# Antibody side chains against a cyclophilin-like domain

The target was the cyclophilin TM1367-like domain-containing protein from Nitrososphaerota.

Target sequence: MRKAVSLEFSELHEKVIIELDDSQSPKTVRAIINNLPIKVTVNRWGDELYTDETPVKAGEENAKSVVSLLDVAYWPEGSALCFFYGLTPISKQGKILPYSPVNIIGRIMSKPTANIQEFLKSVEKTHVSNKVPVTLSQL

Starting antibody Fv, numbered sequentially along each chain: VH: EVKLEESGGGLVQPGGSMKLSCVASRFNFPNHWMNWVRQSPEKGLEWVAQIKSRAKDYATHYAESVKGRFTISRDDSKSSVYLQMNNLRAEDTGIYYCTGGHFFNWGQGTLVTVSA VL: DIVMTQAAPSVPVTPGESVSISCRSSKSLLSSSGDNLLYWFLQRPGQSPQLLIYRASNQFSGVPDRFSGSGSGTAFTLRISRVEAEDVGVYYCMQDIQPPYTFGAGTKLELK

Backbone model:
Amino acid sequence: MRKAVSLEFSELHEKVIIELDDSQSPKTVRAIINNLPIKVTVNRWGDELYTDETPVKAGEENAKSVVSLLDVAYWPEGSALCFFYGLTPISKQGKILPYSPVNIIGRIMSKPTANIQEFLKSVEKTHVSNKVPVTLSQL
Amino acid sequence: EVKLEESGGGLVQPGGSMKLSCVASRFNFPNHWMNWVRQSPEKGLEWVAQIKSRAKDYATHYAESVKGRFTISRDDSKSSVYLQMNNLRAEDTGIYYCTGGHFFNWGQGTLVTVSA
Amino acid sequence: DIVMTQAAPSVPVTPGESVSISCRSSKSLLSSSGDNLLYWFLQRPGQSPQLLIYRASNQFSGVPDRFSGSGSGTAFTLRISRVEAEDVGVYYCMQDIQPPYTFGAGTKLELK
């Protein structure tokens, strides 16, 4: 099953389309859909964006310790959503390494209006004193 | 750039109590699990306790040698983790390190000496 | 508890040589995600342990390329090519697959 959802960065005036795909993590994807809309804040870690704790509760489900560019994942350790725009600080030899194993739940399907690095910098600048609010919702 | 700083060690008599603190900076502390690890010449490196994040209901785990005597806790608003140590024994003597949930970062350690 | 065994308590070495340090576990360290949850630390005199290798083979940030890890399941090796004077210290392996998390007794690297 594939389902399009939106990730809205209200303070940055950015909206990103994500395709949820249950092929690798069907229980996790169902739990995410059942909790929509999800309102949380996002942080930057290298070229990864990840949320604070969501209401989604799921264990490891076919979890991966190497991910692909533009993967969207659920991080069981932090109950968080992860968006991989590039290398994390612990990544090696061009492989994108999450902090700990993650469940692959889909892909980023649309580009932000700014280029990727400007987008990531805008998240980091907004984060200085407060977390960047985002909403994940059904289209 | 992650920094972990332990404090609260010192000399204590057998049967006594002591509370260790560790302050974290330069990372998103609330999402992270934390551990205490101790080191002595006799036992080497020995994991002592772990406390998980809020996402895991702050669940705790203890080494059998300290279970019932030590309590790990945290205060996310202060980016701090604590180890309350009660009924201390000579074999609890060692350097106590604060470290992250996957042991990437370690503090400098604080010495605990349990001696009459 | 998972027993971590480092059979050699010390390894003498001449600067410029390559050395290998072995670690064995009493149980497989292969996780369901396919990672070998084995870590290598160096403790230099008077310092806290520092991470060298995580998940059996990944160099941690800032660790020189001469340090590499290999192995899987229950048998692991840390290799140090072209040993330098600052590599002196005690090397520990550790498992992170289940609590209690356990360490080897250490292998001291000594210059001849």

All structures, and all verdicts on whether a swap strengthened, weakened or maintained binding, came from computation rather than measurement.

## The light-chain framework and the contacts around target Y99

The first variant carried light-chain Y54F. This framework tyrosine rested against target I90 and L97 and formed a hydrogen bond to the backbone of I90. The swap was computed to be strongly favorable, and the variant became the best design so far.

Phenylalanine gave up the hydrogen bond but kept both nonpolar contacts, while light-chain S61 gained a hydrogen bond to the backbone of target P89. Without its hydroxyl, the ring may have settled more comfortably against the two aliphatic side chains.

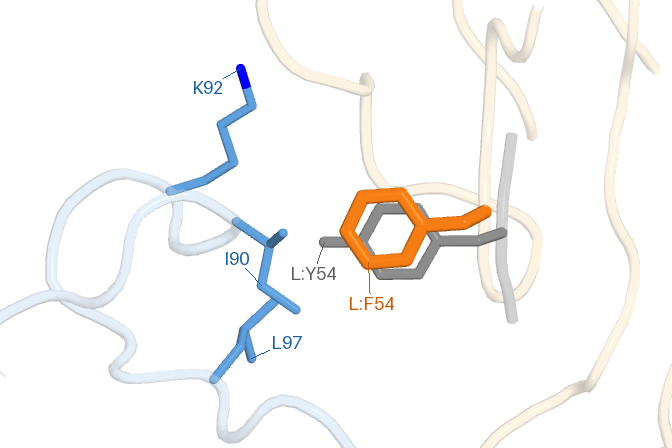
Light-chain Y54F, with the old side chain in gray, the new one in orange, and target I90, K92 and L97 in blue. The close-ups each come from a single predicted structure, whose polar contacts are dashed; only those that persist from model to model count as bonds in the text.

The next variant combined heavy-chain H32M in CDR-H1 with light-chain D96G in CDR-L3. The histidine lay against target Y99, whereas the aspartate made no lasting contact with the target. Together the swaps were computed to be favorable, and both were carried forward.

The methionine still leaned on Y99, and the glycine made no steady contact either. A flexible, nonpolar side chain may have fitted the aromatic ring better, or removing the aspartate may have helped indirectly. Neither swap was tried alone, so the credit could not be assigned.

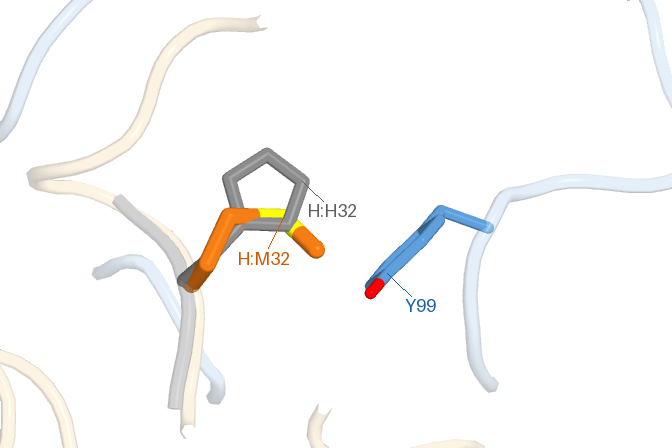
Heavy-chain H32M beside target Y99.

## The light-chain loops and their framework support

In CDR-L1, light-chain S33R replaced a small serine that touched target P101. Against the best design so far, this was computed to be unfavorable, so the serine stayed.

Arginine kept the P101 contact, reached target A63 and formed a salt bridge with target E60. These added contacts did not explain the result, although pinning down a long, well-hydrated side chain can cost more than a surface salt bridge returns.

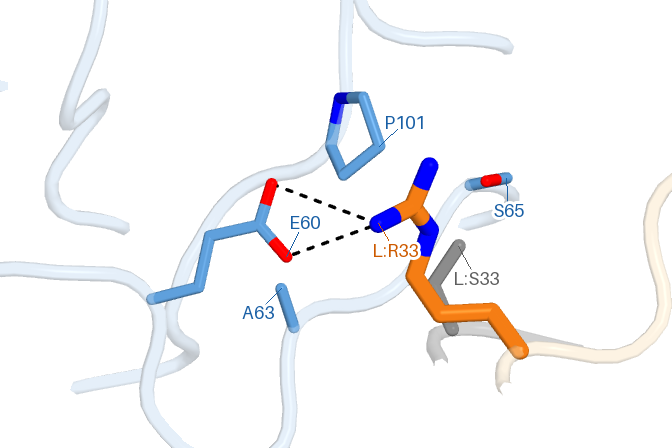
Light-chain S33R with target E60, A63, S65 and P101.

Light-chain R55K and Q59L, both in CDR-L2, came as a pair. The arginine donated a hydrogen bond to the backbone of target Y99, and the glutamine lay against target K92. The computed effect was unfavorable, and neither swap was kept.

The new lysine only grazed target S65, and the leucine hardly reached K92. Heavy-chain N28 also lost a hydrogen bond to target D52. Lysine preserves arginine's charge but not its reach or bonding geometry, which may have mattered, though either swap could have been responsible.

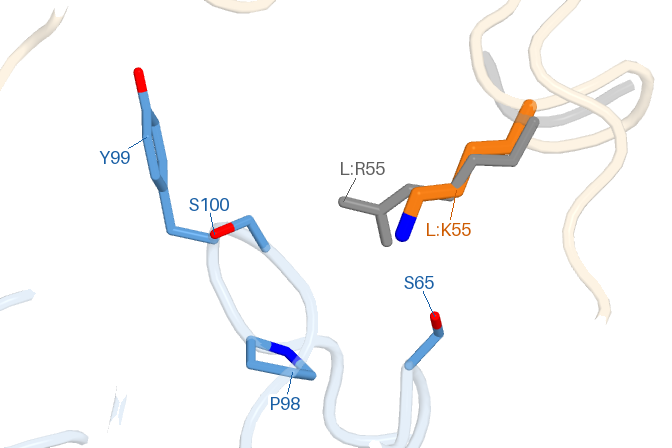
Light-chain R55K with target S65, P98, Y99 and S100.

Light-chain F54G removed the framework ring that sat against target I90 and L97. This variant was computed to be strongly unfavorable and was set aside.

Glycine had no stable contact with the target, and heavy-chain F104 came away from target Y99. New hydrogen bonds did appear, from the backbones of heavy-chain G101 and H102 to Y99 and from light-chain R55 to the backbone of target S65. The interface seemed to have shifted without making up for the missing hydrophobic surface.

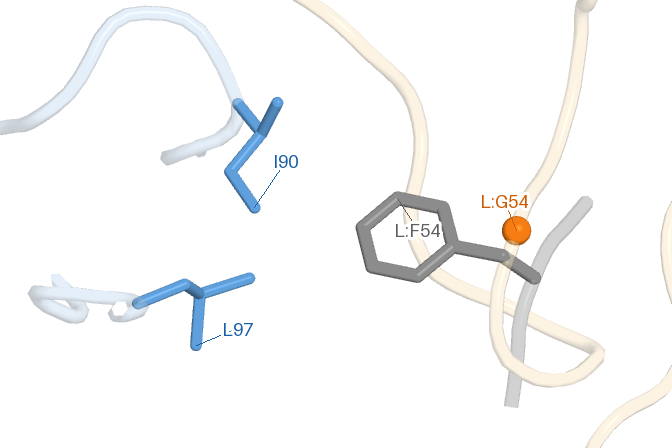
Light-chain F54G beside target I90 and L97.

## Position 54 on each chain

Heavy-chain R54, in CDR-H2, formed a salt bridge with target E53. Swapping it for leucine, R54L, was computed to be unfavorable, leaving the best design so far unchanged.

Leucine made only glancing contact with E53, and neighboring heavy-chain A55 lost its own contact with that glutamate. A shorter, uncharged side chain probably had little to offer an acidic partner.

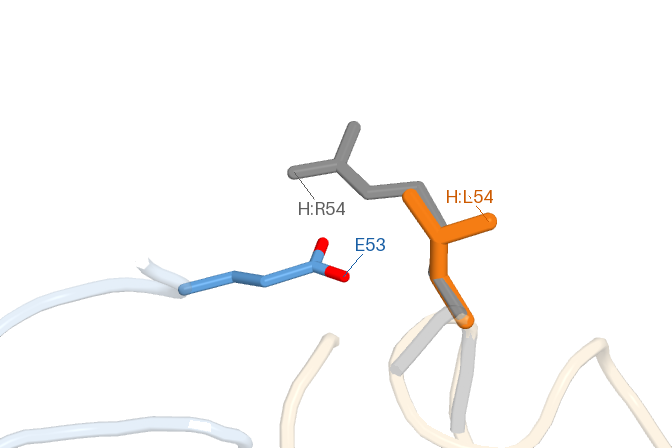
Heavy-chain R54L beside target E53.

Light-chain F54Y put the hydroxyl back on the ring that contacted target I90 and L97. The return to tyrosine was computed to be strongly unfavorable, so phenylalanine remained.

Tyrosine again bonded to the I90 backbone, but its ring no longer packed steadily against I90 or L97, and the hydrogen bond from light-chain S61 to target P89 disappeared. Taken together, the three residues tried here suggested that this spot needed a bulky nonpolar group, and that satisfying a hydroxyl came at the expense of better interactions nearby.

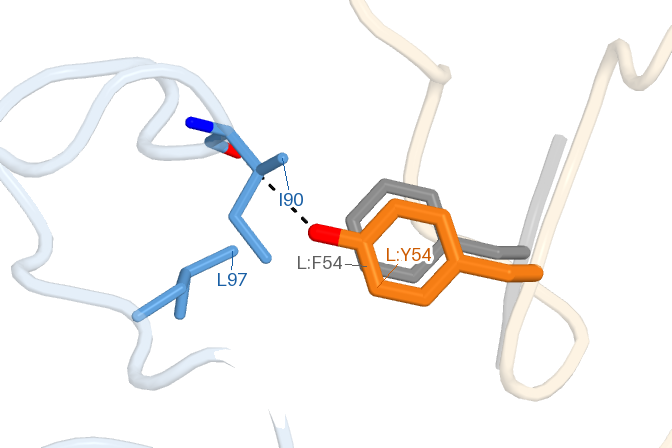
Light-chain F54Y beside target I90 and L97.

## Heavy-chain loops at the acidic surface

Heavy-chain N28E in CDR-H1 was tried together with heavy-chain H102R in CDR-H3. The asparagine touched target Y50 and hydrogen-bonded to both Y50 and D52. The histidine hydrogen-bonded to target E77 while nestling among E77, Y99 and S100. The combination was computed to be strongly unfavorable and was dropped.

Glutamate kept the Y50 contact but lost both hydrogen bonds, and its charge may have been repelled by D52. Arginine formed a salt bridge with E77 but gave up the histidine's close packing. Either loss, or both, could have driven the result.

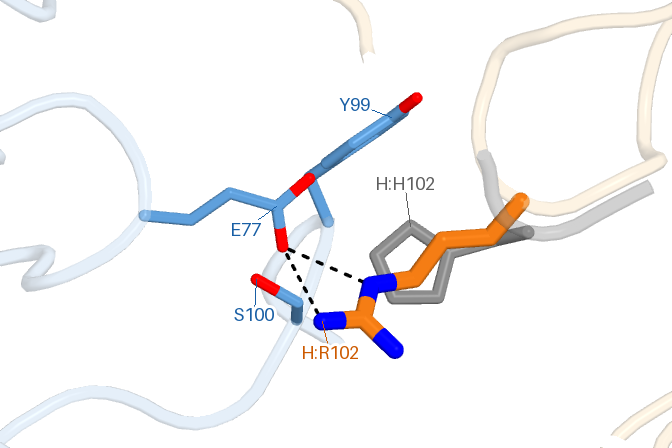
Heavy-chain H102R with target E77, Y99 and S100.

Heavy-chain N31L replaced a CDR-H1 asparagine whose only partner was target W75. Computed to be favorable, the swap joined the best design so far.

Leucine retained W75 and also lay against target Y50, D52 and E53. Similar in size to asparagine but nonpolar, it probably made better use of the two aromatic rings and the carbon portions of the acidic residues. Even a charged surface can have room for a hydrophobic side chain.

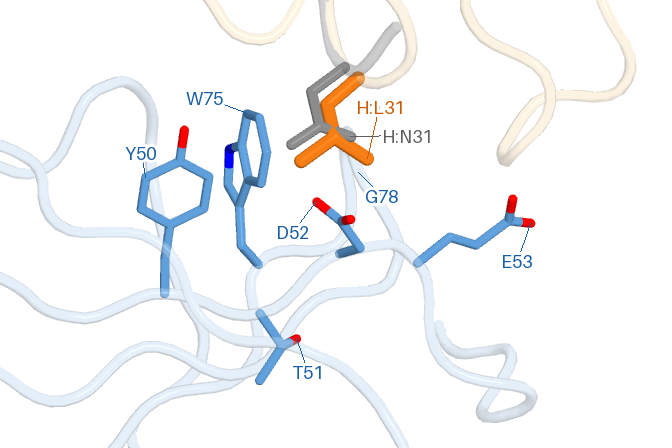
Heavy-chain N31L with target Y50, T51, D52, E53, W75 and G78.

In CDR-H2, heavy-chain K56F exchanged a lysine lying along target E77 for an aromatic ring. The change was computed to be unfavorable, and the lysine was retained.

Phenylalanine touched target P76 as well as E77, but heavy-chain A55 lost contact with target G78. The ring may have nudged the loop aside, and it removed a positive charge that probably suited the nearby glutamate.

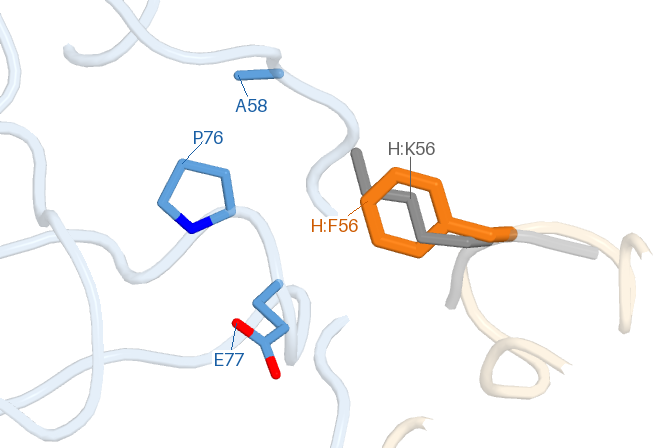
Heavy-chain K56F with target A58, P76 and E77.

Heavy-chain R54A shortened the arginine paired with target E53 to a methyl group. Its computed effect was unfavorable, so it was not adopted.

Alanine scarcely reached E53. Heavy-chain L31 also lost its contacts with target D52 and E53, and heavy-chain H102 lost target S100. With both leucine and alanine falling short, the likeliest reading was that the salt bridge mattered, perhaps also by holding neighboring residues against the target.

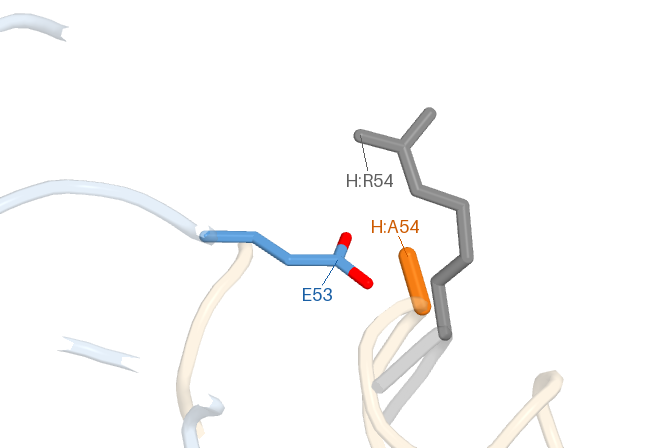
Heavy-chain R54A beside target E53.

## CDR-H3 and CDR-H2 along the target backbone

Heavy-chain F104Y added a hydroxyl to a CDR-H3 ring that contacted target I90 and Y99. It was computed to be roughly neutral, and the best design so far kept its phenylalanine.

Tyrosine preserved both contacts and added a hydrogen bond to the Y99 backbone. That bond may only have repaid the cost of pulling the hydroxyl out of water. Unlike at light-chain position 54, the hydroxyl was tolerated here.

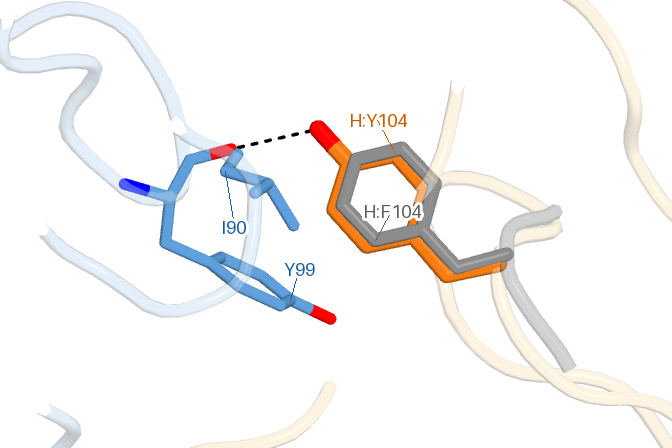
Heavy-chain F104Y beside target I90 and Y99.

Heavy-chain A55R put a long, charged side chain in place of the CDR-H2 alanine tucked against target E53 and G78. This swap was computed to be unfavorable and was left out.

Arginine contacted target E53 and S79 and hydrogen-bonded to S79 and the backbone of target A58. However, the G78 contact disappeared, and heavy-chain L31 lost target D52. The extra bulk may have disturbed a close fit that alanine allowed.

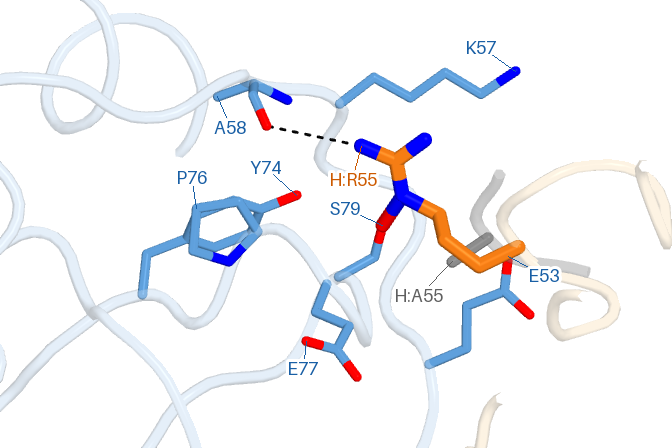
Heavy-chain A55R with target E53, K57, A58, Y74, P76, E77 and S79.

In the same loop, heavy-chain S53N replaced a serine that hydrogen-bonded to the backbone of target E77. The computed outcome was about neutral, and the serine stayed.

Asparagine also bonded to the E77 backbone, which may explain why it was tolerated. Heavy-chain N28 lost its hydrogen bond to target D52, and heavy-chain L31 parted from target D52 and E53, yet these losses carried no clear predicted penalty.

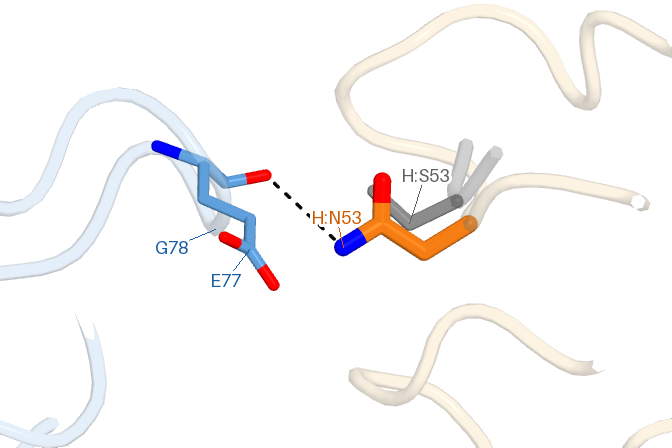
Heavy-chain S53N beside target E77 and G78.

## The interface as a whole

The best design overall carried light-chain Y54F and D96G with heavy-chain H32M and N31L. Relative to the start, this set of swaps was computed to be strongly favorable, and the interface was predicted with confidence.

Final design: VH: EVKLEESGGGLVQPGGSMKLSCVASRFNFPLMWMNWVRQSPEKGLEWVAQIKSRAKDYATHYAESVKGRFTISRDDSKSSVYLQMNNLRAEDTGIYYCTGGHFFNWGQGTLVTVSA VL: DIVMTQAAPSVPVTPGESVSISCRSSKSLLSSSGDNLLYWFLQRPGQSPQLLIFRASNQFSGVPDRFSGSGSGTAFTLRISRVEAEDVGVYYCMQGIQPPYTFGAGTKLELK

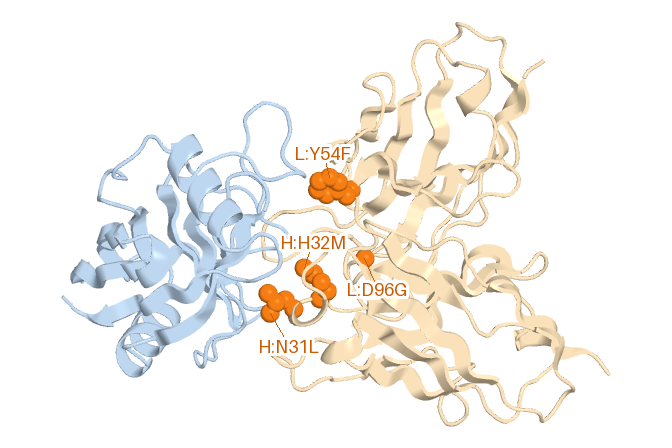
The whole final complex, with the target in pale blue, the antibody in pale orange and the side chains that differ from the start as orange spheres.

Most clearly, the predictions favored a nonpolar ring at light-chain position 54 against target I90 and L97, with phenylalanine well ahead of tyrosine or glycine. Around target Y99, they accepted phenylalanine or tyrosine at heavy-chain position 104. They also supported heavy-chain M32 and H102 and light-chain R55 there, and heavy-chain N28 at target Y50 and D52, although those positions were changed only in paired swaps.

At the acidic surface, the predictions favored leucine at heavy-chain position 31 against target Y50 and W75, with positive charge from heavy-chain R54 at target E53 and heavy-chain K56 near target E77. Heavy-chain position 55 did better staying small, while serine or asparagine served at position 53.

The predictions argued against trading those positive charges for nonpolar groups, and against introducing arginine at light-chain position 33 or heavy-chain position 55. On this target, an extra hydrogen bond or salt bridge was a poor guide to predicted binding, especially when it displaced existing packing.